# Editing a minibinder against a Pyrobaculum protein

The target is the Pyrobaculum protein described as "conserved within P. aerophilum", or possibly one domain of it.

Target sequence: MKYLVLYLKPCSKMPRDAYAYLGFQINNGKVKHLVATSRGLETVTSRCEECIFYKLASSSYVYGQPAIVGGKLKVIVSDNRAVRRLISQHLPQVVKVVEMRHTGLIITDRQREVLLSLANGHNLTTVARQNNVSKVAVYKMFKTALRKLSLILA

Starting binder: NKKERMLEAYKQMVKYRYKNNKSYKKDLEKYKEVIYALYKFAVENKIDDEDIEEDLILLKALYIFLEEQQ

Modelled complex:
Amino acid sequence: MKYLVLYLKPCSKMPRDAYAYLGFQINNGKVKHLVATSRGLETVTSRCEECIFYKLASSSYVYGQPAIVGGKLKVIVSDNRAVRRLISQHLPQVVKVVEMRHTGLIITDRQREVLLSLANGHNLTTVARQNNVSKVAVYKMFKTALRKLSLILA
Amino acid sequence: NKKERMLEAYKQMVKYRYKNNKSYKKDLEKYKEVIYALYKFAVENKIDDEDIEEDLILLKALYIFLEEQQ
């Protein structure tokens, strides 16, 4: 199963001080975003005709929960012809597209075992020696696991 | 301070989703030991790369939440 991770420009009605995304509802052709701002929890309603997110969400292409990352709305979607057409029709709203397989969204039992052994080793040099790999390899494994965790729990 | 605001935002997000989203709660509990391992590793090795800065802040928020649940 293939996915796309989309980084979207927030809609114009999204507060600039929105720092966390909590969920959404689709209601009568509009999207209600629940976000956290400096003033507390707020609901933001966007116009469907200008919002690629509405079209993706109303067609059930959105996977998991969206997140605010670097001032952008991160969305995980199915990779299919319809989704790619929506992206091409809304290019100005799409900052970045990353292709991903389902395995990019899970921490496997084997990965879990390696990660737990990293904690026991404490530092890069020790862990690299214990696993007979380079420090660079250990660091890349850490980054991969951290990014997967963020995709799951953001 | 941008980093402090982001940390607080992630802490609020984690608390909200843990209470209100069963699949999020299940996933967070499933990965509890991994969260601890990654956080302790990041602190021990003083990891601060810019390309994972937001990921590290989220990791810290997750760690703090889990510590508060004990």
């Amino acid at each position: 199963m293939k996915y796309l991770v989309l980084y979207l420009k927030p809609c114009s009605k999204m507060p600039r001080d929105a720092y966390a995304y909590l969920g959404f509802q689709i209601n009568n052709g509009k999207v209600k975003h629940l976000v956290a701002t400096s003033r507390g929890l707020e609901t933001v309603t966007s116009r469907c005709e200008e919002c690629i997110f509405y079209k993706l969400a109303s067609s059930s292409y959105v996977y998991g929960q969206p997140a605010i990352v670097g001032g952008k709305l991160k969305v995980i979607v199915s990779d299919n012809r319809a989704v790619r057409r929506l992206i091409s029709q809304h290019l100005p709203q799409v900052v970045k597209v990353v292709e991903m397989r389902h395995t990019g969204l899970i921490i496997t039992d084997r990965q879990r075992e390696v990660l737990l052994s990293l904690a026991n080793g404490h530092n890069l040099t020790t862990v690299a020696r214990q696993n007979n790999v380079s420090k660079v390899a250990v660091y890349k494994m850490f980054k991969t696991a951290l990014r997967k965790l963020s995709l799951i729990l953001a | 301070n941008k980093k402090e605001r982001m940390l607080e935002a992630y802490k609020q997000m984690v608390k909200y989703r843990y209470k209100n989203n069963k699949s999020y709660k299940k996933d967070l509990e499933k990965y509890k030991e991994v969260i601890y391992a990654l956080y302790k590793f990041a602190v021990e090795n003083k990891i601060d790369d810019e390309d994972i800065e937001e990921d590290l802040i989220l990791l810290k928020a997750l760690y703090i939440f889990l510590e508060e649940q004990q």

All structures and binding effects here are predicted by computer, and none is measured in a laboratory.

## Step 1: N to S at position 21, F to L at position 41

What do smaller side chains do in the binder's first loop and second helix? Computed binding stays about level, and the starting design remains the baseline.

N21 only grazes target Q65, so S21 has little to lose. F41 lies against target L118, L124 and F142, while the smaller leucine keeps F142 and meets A119. Staying hydrophobic may be enough here.

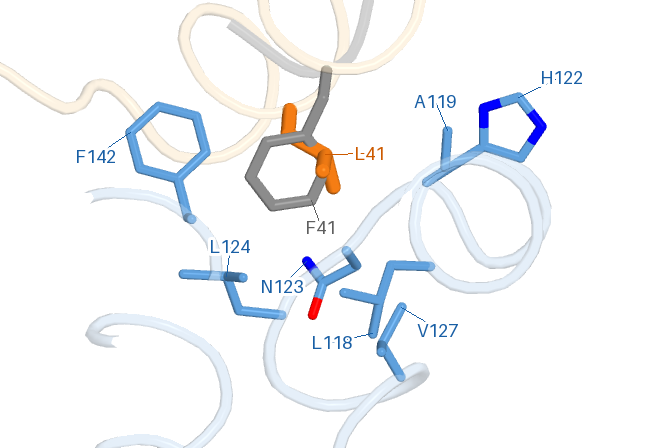
F to L at position 41 near target L118, A119, L124 and F142, with the old side chain gray, the new one orange and target residues blue. These views use one predicted model apiece and draw its polar contacts as dashes; some don't hold up in repeat predictions, and the text doesn't count them.

## Step 2: Q to L at position 12, N to Q at 21, Y to F at 24, I to M at 35

How does the binder take edits spread over its first two helices and their connecting loop? It is predicted to bind about as well, so the baseline stands.

L12 trades a hydrogen bond to target Y19 for nonpolar contact, and Q21 remains peripheral. F24 loses the hydroxyl that bonds to target L153's backbone but still touches that residue. M35 takes over isoleucine's contact with target L149.

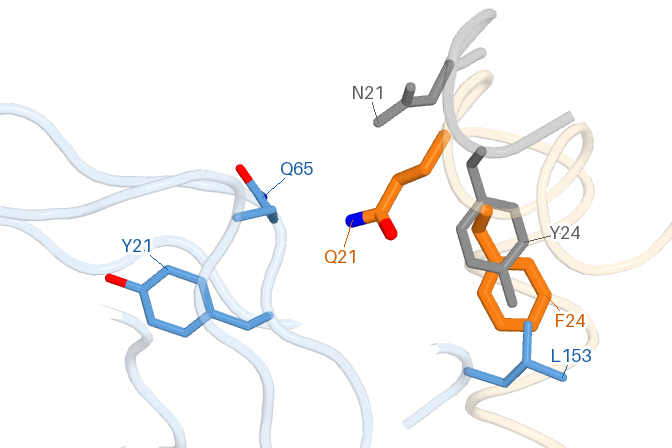
Y to F at position 24 and N to Q at 21, with target Y21, Q65 and L153.

## Step 3: A to P at position 9, L to F at 28, E to R at 44, L to E at 62

What follows from editing all three helices? Expected affinity hardly moves, and the baseline is unchanged.

P9 and F28 preserve contacts with target Y19 and L153, respectively. R44 leaves target H122 to hydrogen-bond with the backbone of L118 and A119, while E62 largely gives up leucine's hold on target L153. Gains and losses may cancel.

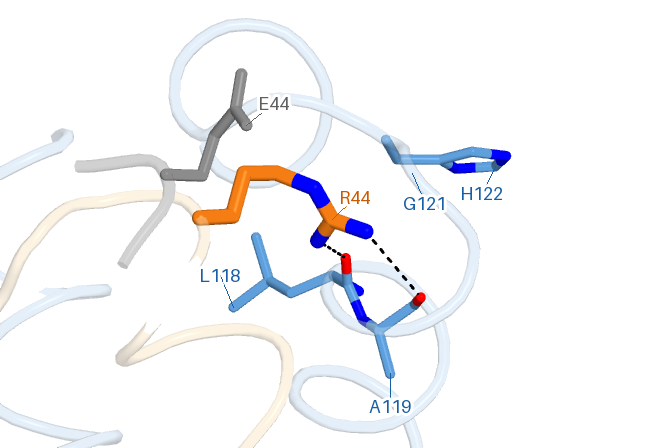
E to R at position 44, with target L118, A119 and H122.

## Step 4: A to K at position 9, D to N at 49

Does it matter if helix 1 gains a positive charge and the second loop loses a negative one? By the score, the two designs are about equal, and the baseline stays.

K9 touches target Y19 as alanine does. Neutral N49 keeps the hydrogen bond to target Y139 but loses the salt bridge to K143, suggesting that this bridge is dispensable.

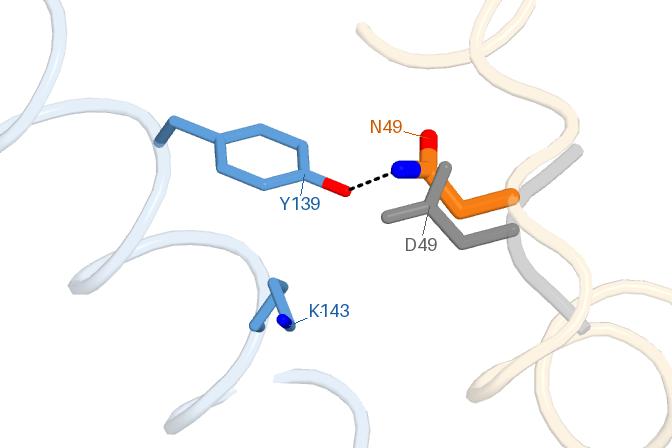
D to N at position 49, with target Y139 and K143.

## Step 5: K to E at position 2, Y to F at 24

What happens with a charge reversal in helix 1 and one less hydroxyl in helix 2? Computed binding goes up, and both edits enter the baseline.

K2 has no lasting target contact, whereas E2 reaches target Y19. Binder A9 and Y10 also pick up target A36 and A20. F24 again stays against target L153 without its hydrogen bond. Since that edit also appears in the level step 2, better seating of helix 1 is a plausible explanation, though neither edit is tested alone.

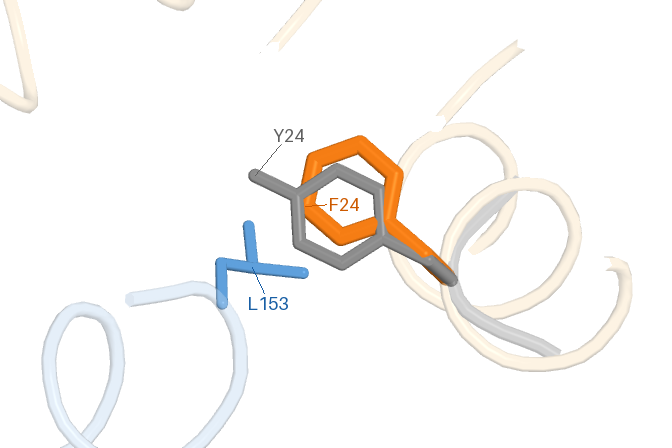
Y to F at position 24, beside target L153.

## Step 6: R to Q at position 5, F to L at 24

How do shorter side chains fare in helices 1 and 2? The design is predicted to bind far worse, and both edits are dropped.

R5 lies along target Y19 and S38, but Q5 holds neither. Binder E2, M6 and A9 lose Y19 too. L24 still meets target L153, so the visible damage centers on helix 1, although losing the ring could contribute.

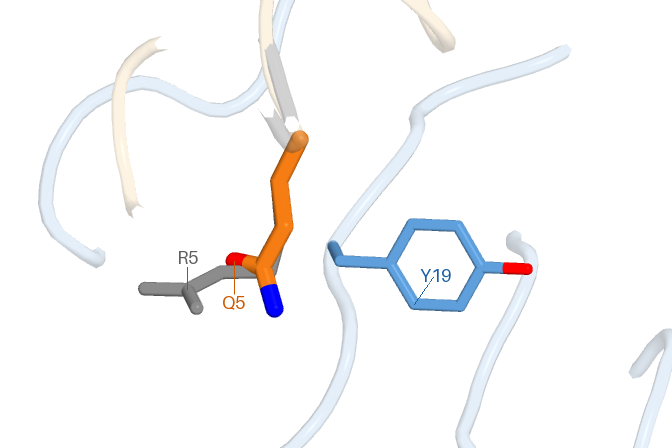
R to Q at position 5 near target Y19, with the old binder laid onto the new pose.

## Step 7: Y to K at position 10, Y to R at 31

What if a tyrosine in each of the first two helices becomes basic? The pair is expected to reduce affinity and is not kept.

Y10 rests on target A20, which K10 only brushes. Y31 spans target I107, L149 and I152, while R31 retains just L149. Charged side chains probably cover these nonpolar surfaces less well than rings do.

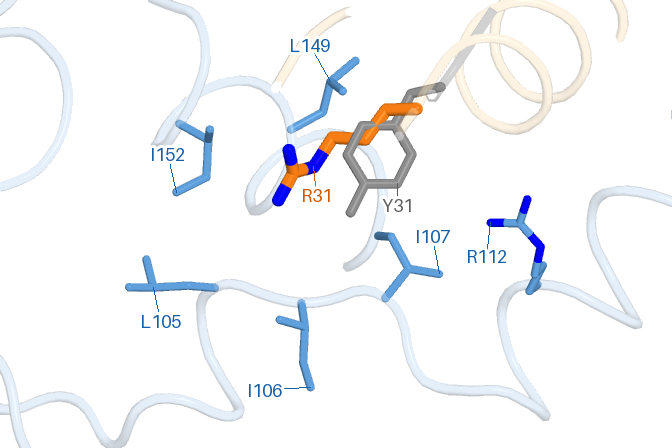
Y to R at position 31, with target I107, L149 and I152.

## Step 8: Y to L at position 31, E to V at 33

What comes of two aliphatic replacements in helix 2? The result is inferior by the score, so the baseline holds.

L31 keeps target L149 and I152 and adds L153, but misses I107. V33 touches target L116 in place of glutamate's salt bridge to R112. Either loss could matter, though both replacements of Y31 give up I107, hinting that the ring's reach is useful.

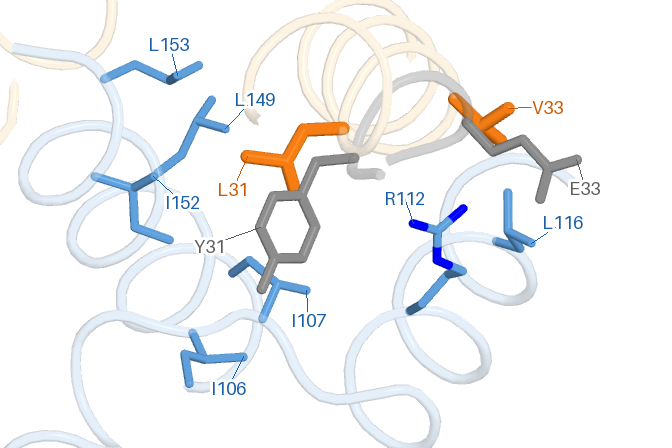
Y to L at position 31 and E to V at 33, with target I107, R112, L116, L149, I152 and L153.

## Step 9: F to Y at position 41, D to E at 55

What do conservative edits in helices 2 and 3 bring? Computed binding goes down sharply, and neither is retained.

Y41 keeps phenylalanine's partners and adds target Y139, but brings a hydroxyl into a largely hydrophobic site, which may be costly. E55 still touches target L146 but loses aspartate's hydrogen bond to S150. Some helix 1 contacts also disappear, and the local changes do not clearly explain so large a drop.

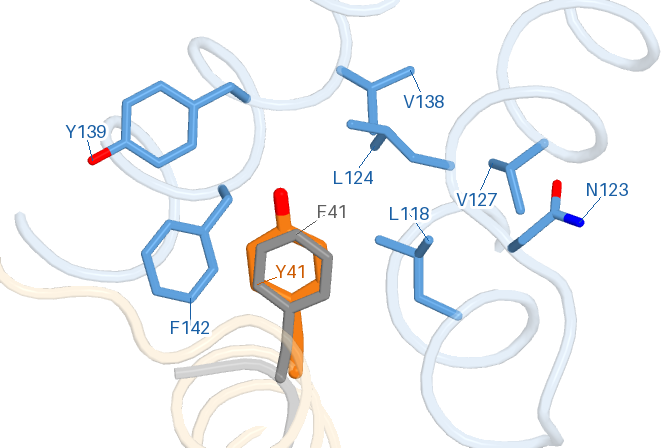
F to Y at position 41, with target L118, L124, Y139 and F142.

## Step 10: Y to K at position 16, D to E at 27, L to M at 56, L to A at 58

How does this set, spanning all three helices, compare? It is far inferior by the score and is set aside.

Y16 covers target L22 and L34, while K16 finds no stable partner. A58 scarcely reaches target A154, where leucine touches both it and S150. E27 and M56 preserve contacts with target I152 and L146, so lost packing at 16 and 58 is the likelier cause.

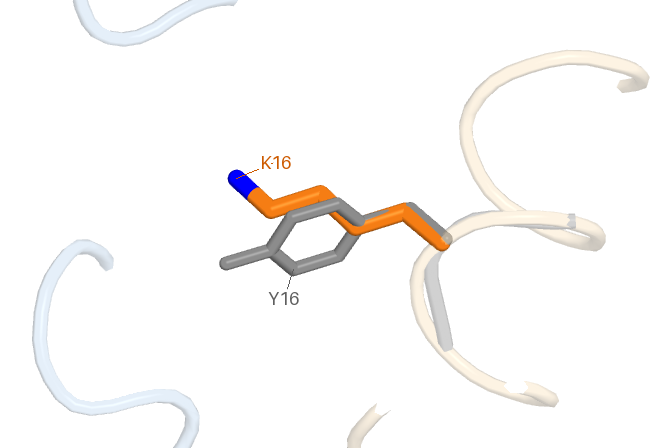
Y to K at position 16, with the old binder laid onto the new pose and no target residue close enough to draw.

## Step 11: Q to L at position 12, D to R at 55

What is the effect of a leucine in helix 1 and a charge reversal in helix 3? Together they are expected to enhance affinity, and they join the baseline.

Q12 now sits against target L41, and L12 extends this contact to G40. In step 2 the same leucine meets Y19, so its value may depend on how the helix sits. R55 gives up the hydrogen bond to target S150 but lies along L146, R147 and S150. Its long stem may supply useful packing, despite the nearby positive charge.

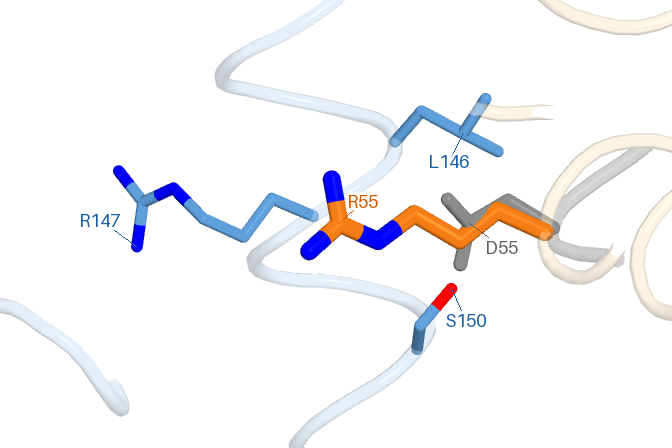
D to R at position 55, with target L146, R147 and S150.

## Step 12: E to V at position 2, A to P at 9, L to R at 38, F to D at 41

What if helix 2 gains charges while helix 1 gains nonpolar residues? Predicted binding is much worse, and the baseline is retained.

The binder shifts on the target. R38 keeps target F142 but loses A145, and D41 abandons L118, L124 and F142 for A119. Charges probably suit this hydrophobic patch poorly. V2 also loses glutamate's hydrogen bond to target Y19, while P9 preserves alanine's contacts.

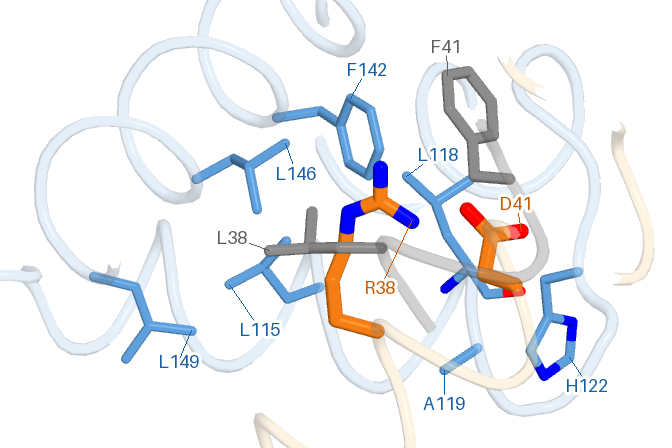
F to D at position 41 and L to R at 38, with target L115, L118, A119, F142 and L146.

## Step 13: E to W at position 8, D to Q at 27, L to M at 38, E to D at 44

How does the binder respond to a new ring in helix 1 and these helix 2 edits? It is predicted to bind better, and all four are carried forward.

M38 adds target L115, L146 and L149 to leucine's F142 and A145, suggesting that its flexible chain fills the site more fully. W8 reaches target G40, where E8 has no regular partner. D44 turns a simple contact with target H122 into a hydrogen bond, and Q27 stays on target I152. The credit cannot be divided among them.

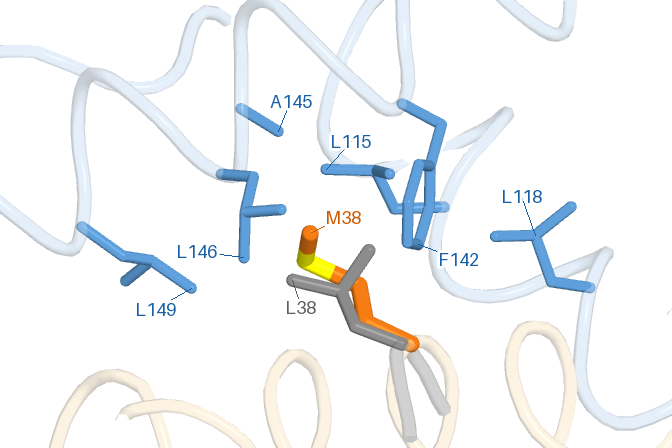
L to M at position 38, with target L115, F142, A145, L146 and L149.

## Step 14: A to Y at position 42, L to Y at 58

What do added tyrosines do in helices 2 and 3? They are expected to reduce affinity greatly and are discarded.

A42 sits against target F142, yet the larger Y42 hardly touches it, perhaps because the ring cannot fit. Y58 leaves target S150 and A154 for L153, hydrogen-bonding to its backbone. Binder N45 also loses its backbone bond with target L124.

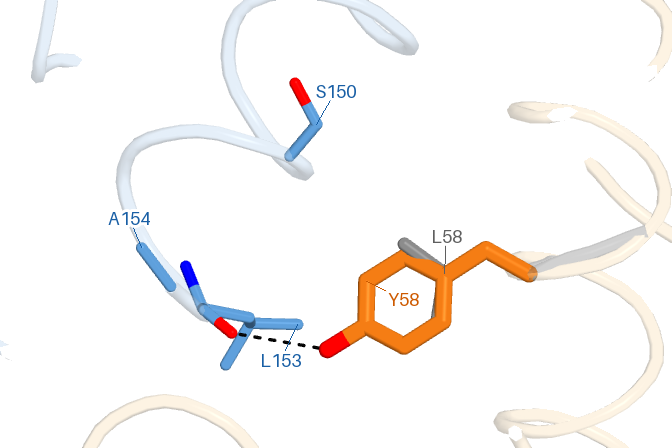
L to Y at position 58, with target S150, L153 and A154.

## Step 15: E to K at position 2, M to K at 13, L to M at 28, I to D at 52

Where do these mostly charged replacements leave the design? Computed binding goes down steeply, so the baseline stays.

K2 loses target Y19. In helix 1, K13 keeps target L22, loses A20 and gains partners including Y21's backbone. M28 still touches target L153. In the second loop, D52 forms a salt bridge with target K143 and stays near L146, both partners of isoleucine. The new polar bonds may not repay the cost of putting charges beside leucines.

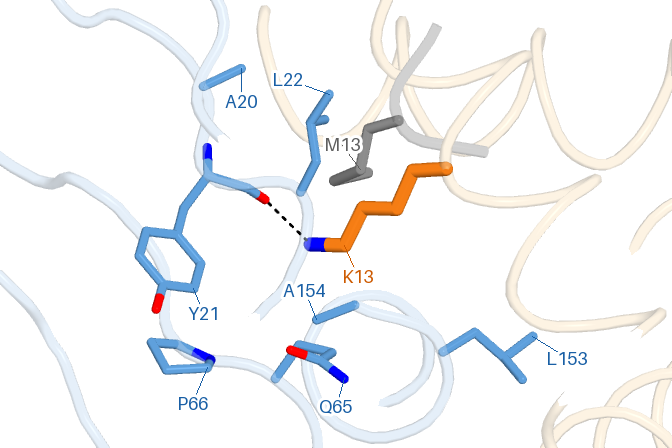
M to K at position 13, with target A20, Y21, L22, Q65 and A154.

## Step 16: E to W at position 2, M to L at 13

What about two hydrophobic replacements in helix 1? The design is predicted to bind far worse, and the baseline is kept.

W2 fails to hold target Y19, as do valine and lysine there. L13 keeps target A20 but lacks methionine's reach to L22. Binder A9 and Y10 lose their contacts with target A36 and A20, suggesting a less well seated helix.

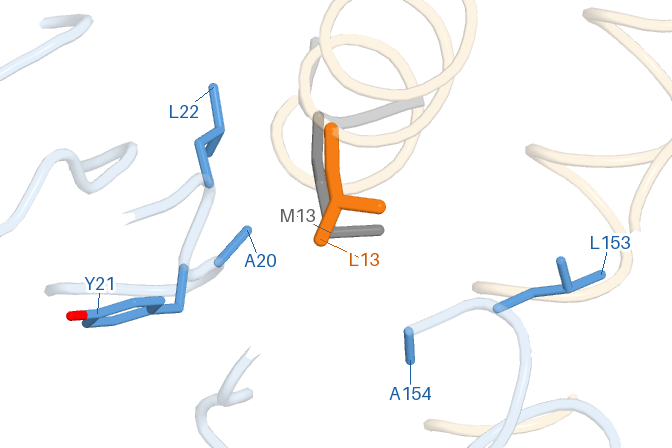
M to L at position 13, with target A20 and L22.

## What this target wants from a binder

The best design comes from step 13 and includes the edits from steps 5 and 11. It is far superior to the start by the score, and its interface is predicted with confidence.

Final binder: NEKERMLWAYKLMVKYRYKNNKSFKKQLEKYKEVIYAMYKFAVDNKIDDEDIEERLILLKALYIFLEEQQ

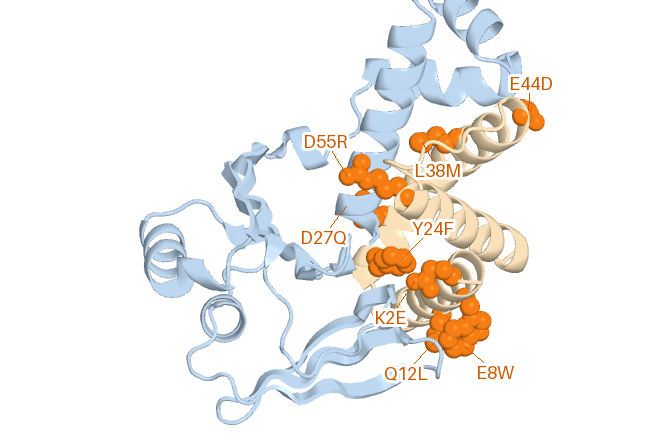
The final complex, with the target pale blue, the binder pale orange and side chains that differ from the start as orange spheres.

The predictions favor a first helix settled against the target's strands, though every edit here is tested in company. Binder E2 supplies a hydrogen bond and R5 a long side chain at target Y19. W8, Y10, L12, M13 and Y16 provide nonpolar cover around target A20, L22, L34, G40 and L41.

Against the target's helices, they favor rings at binder positions 24 and 31, flexible methionine at 38, a hydrophobe without a hydroxyl at 41, a small residue at 42, isoleucine at 52 and leucine at 58. At the margins, the favored design has R55 along target L146, E33 paired with target R112 and D44 bonded to target H122.

The predictions argue against replacing E2, shortening R5, crowding position 42, or putting charges at 10, 13, 16, 31, 38, 41 or 52. A new hydrogen bond or salt bridge does not reliably make up for lost hydrophobic fit.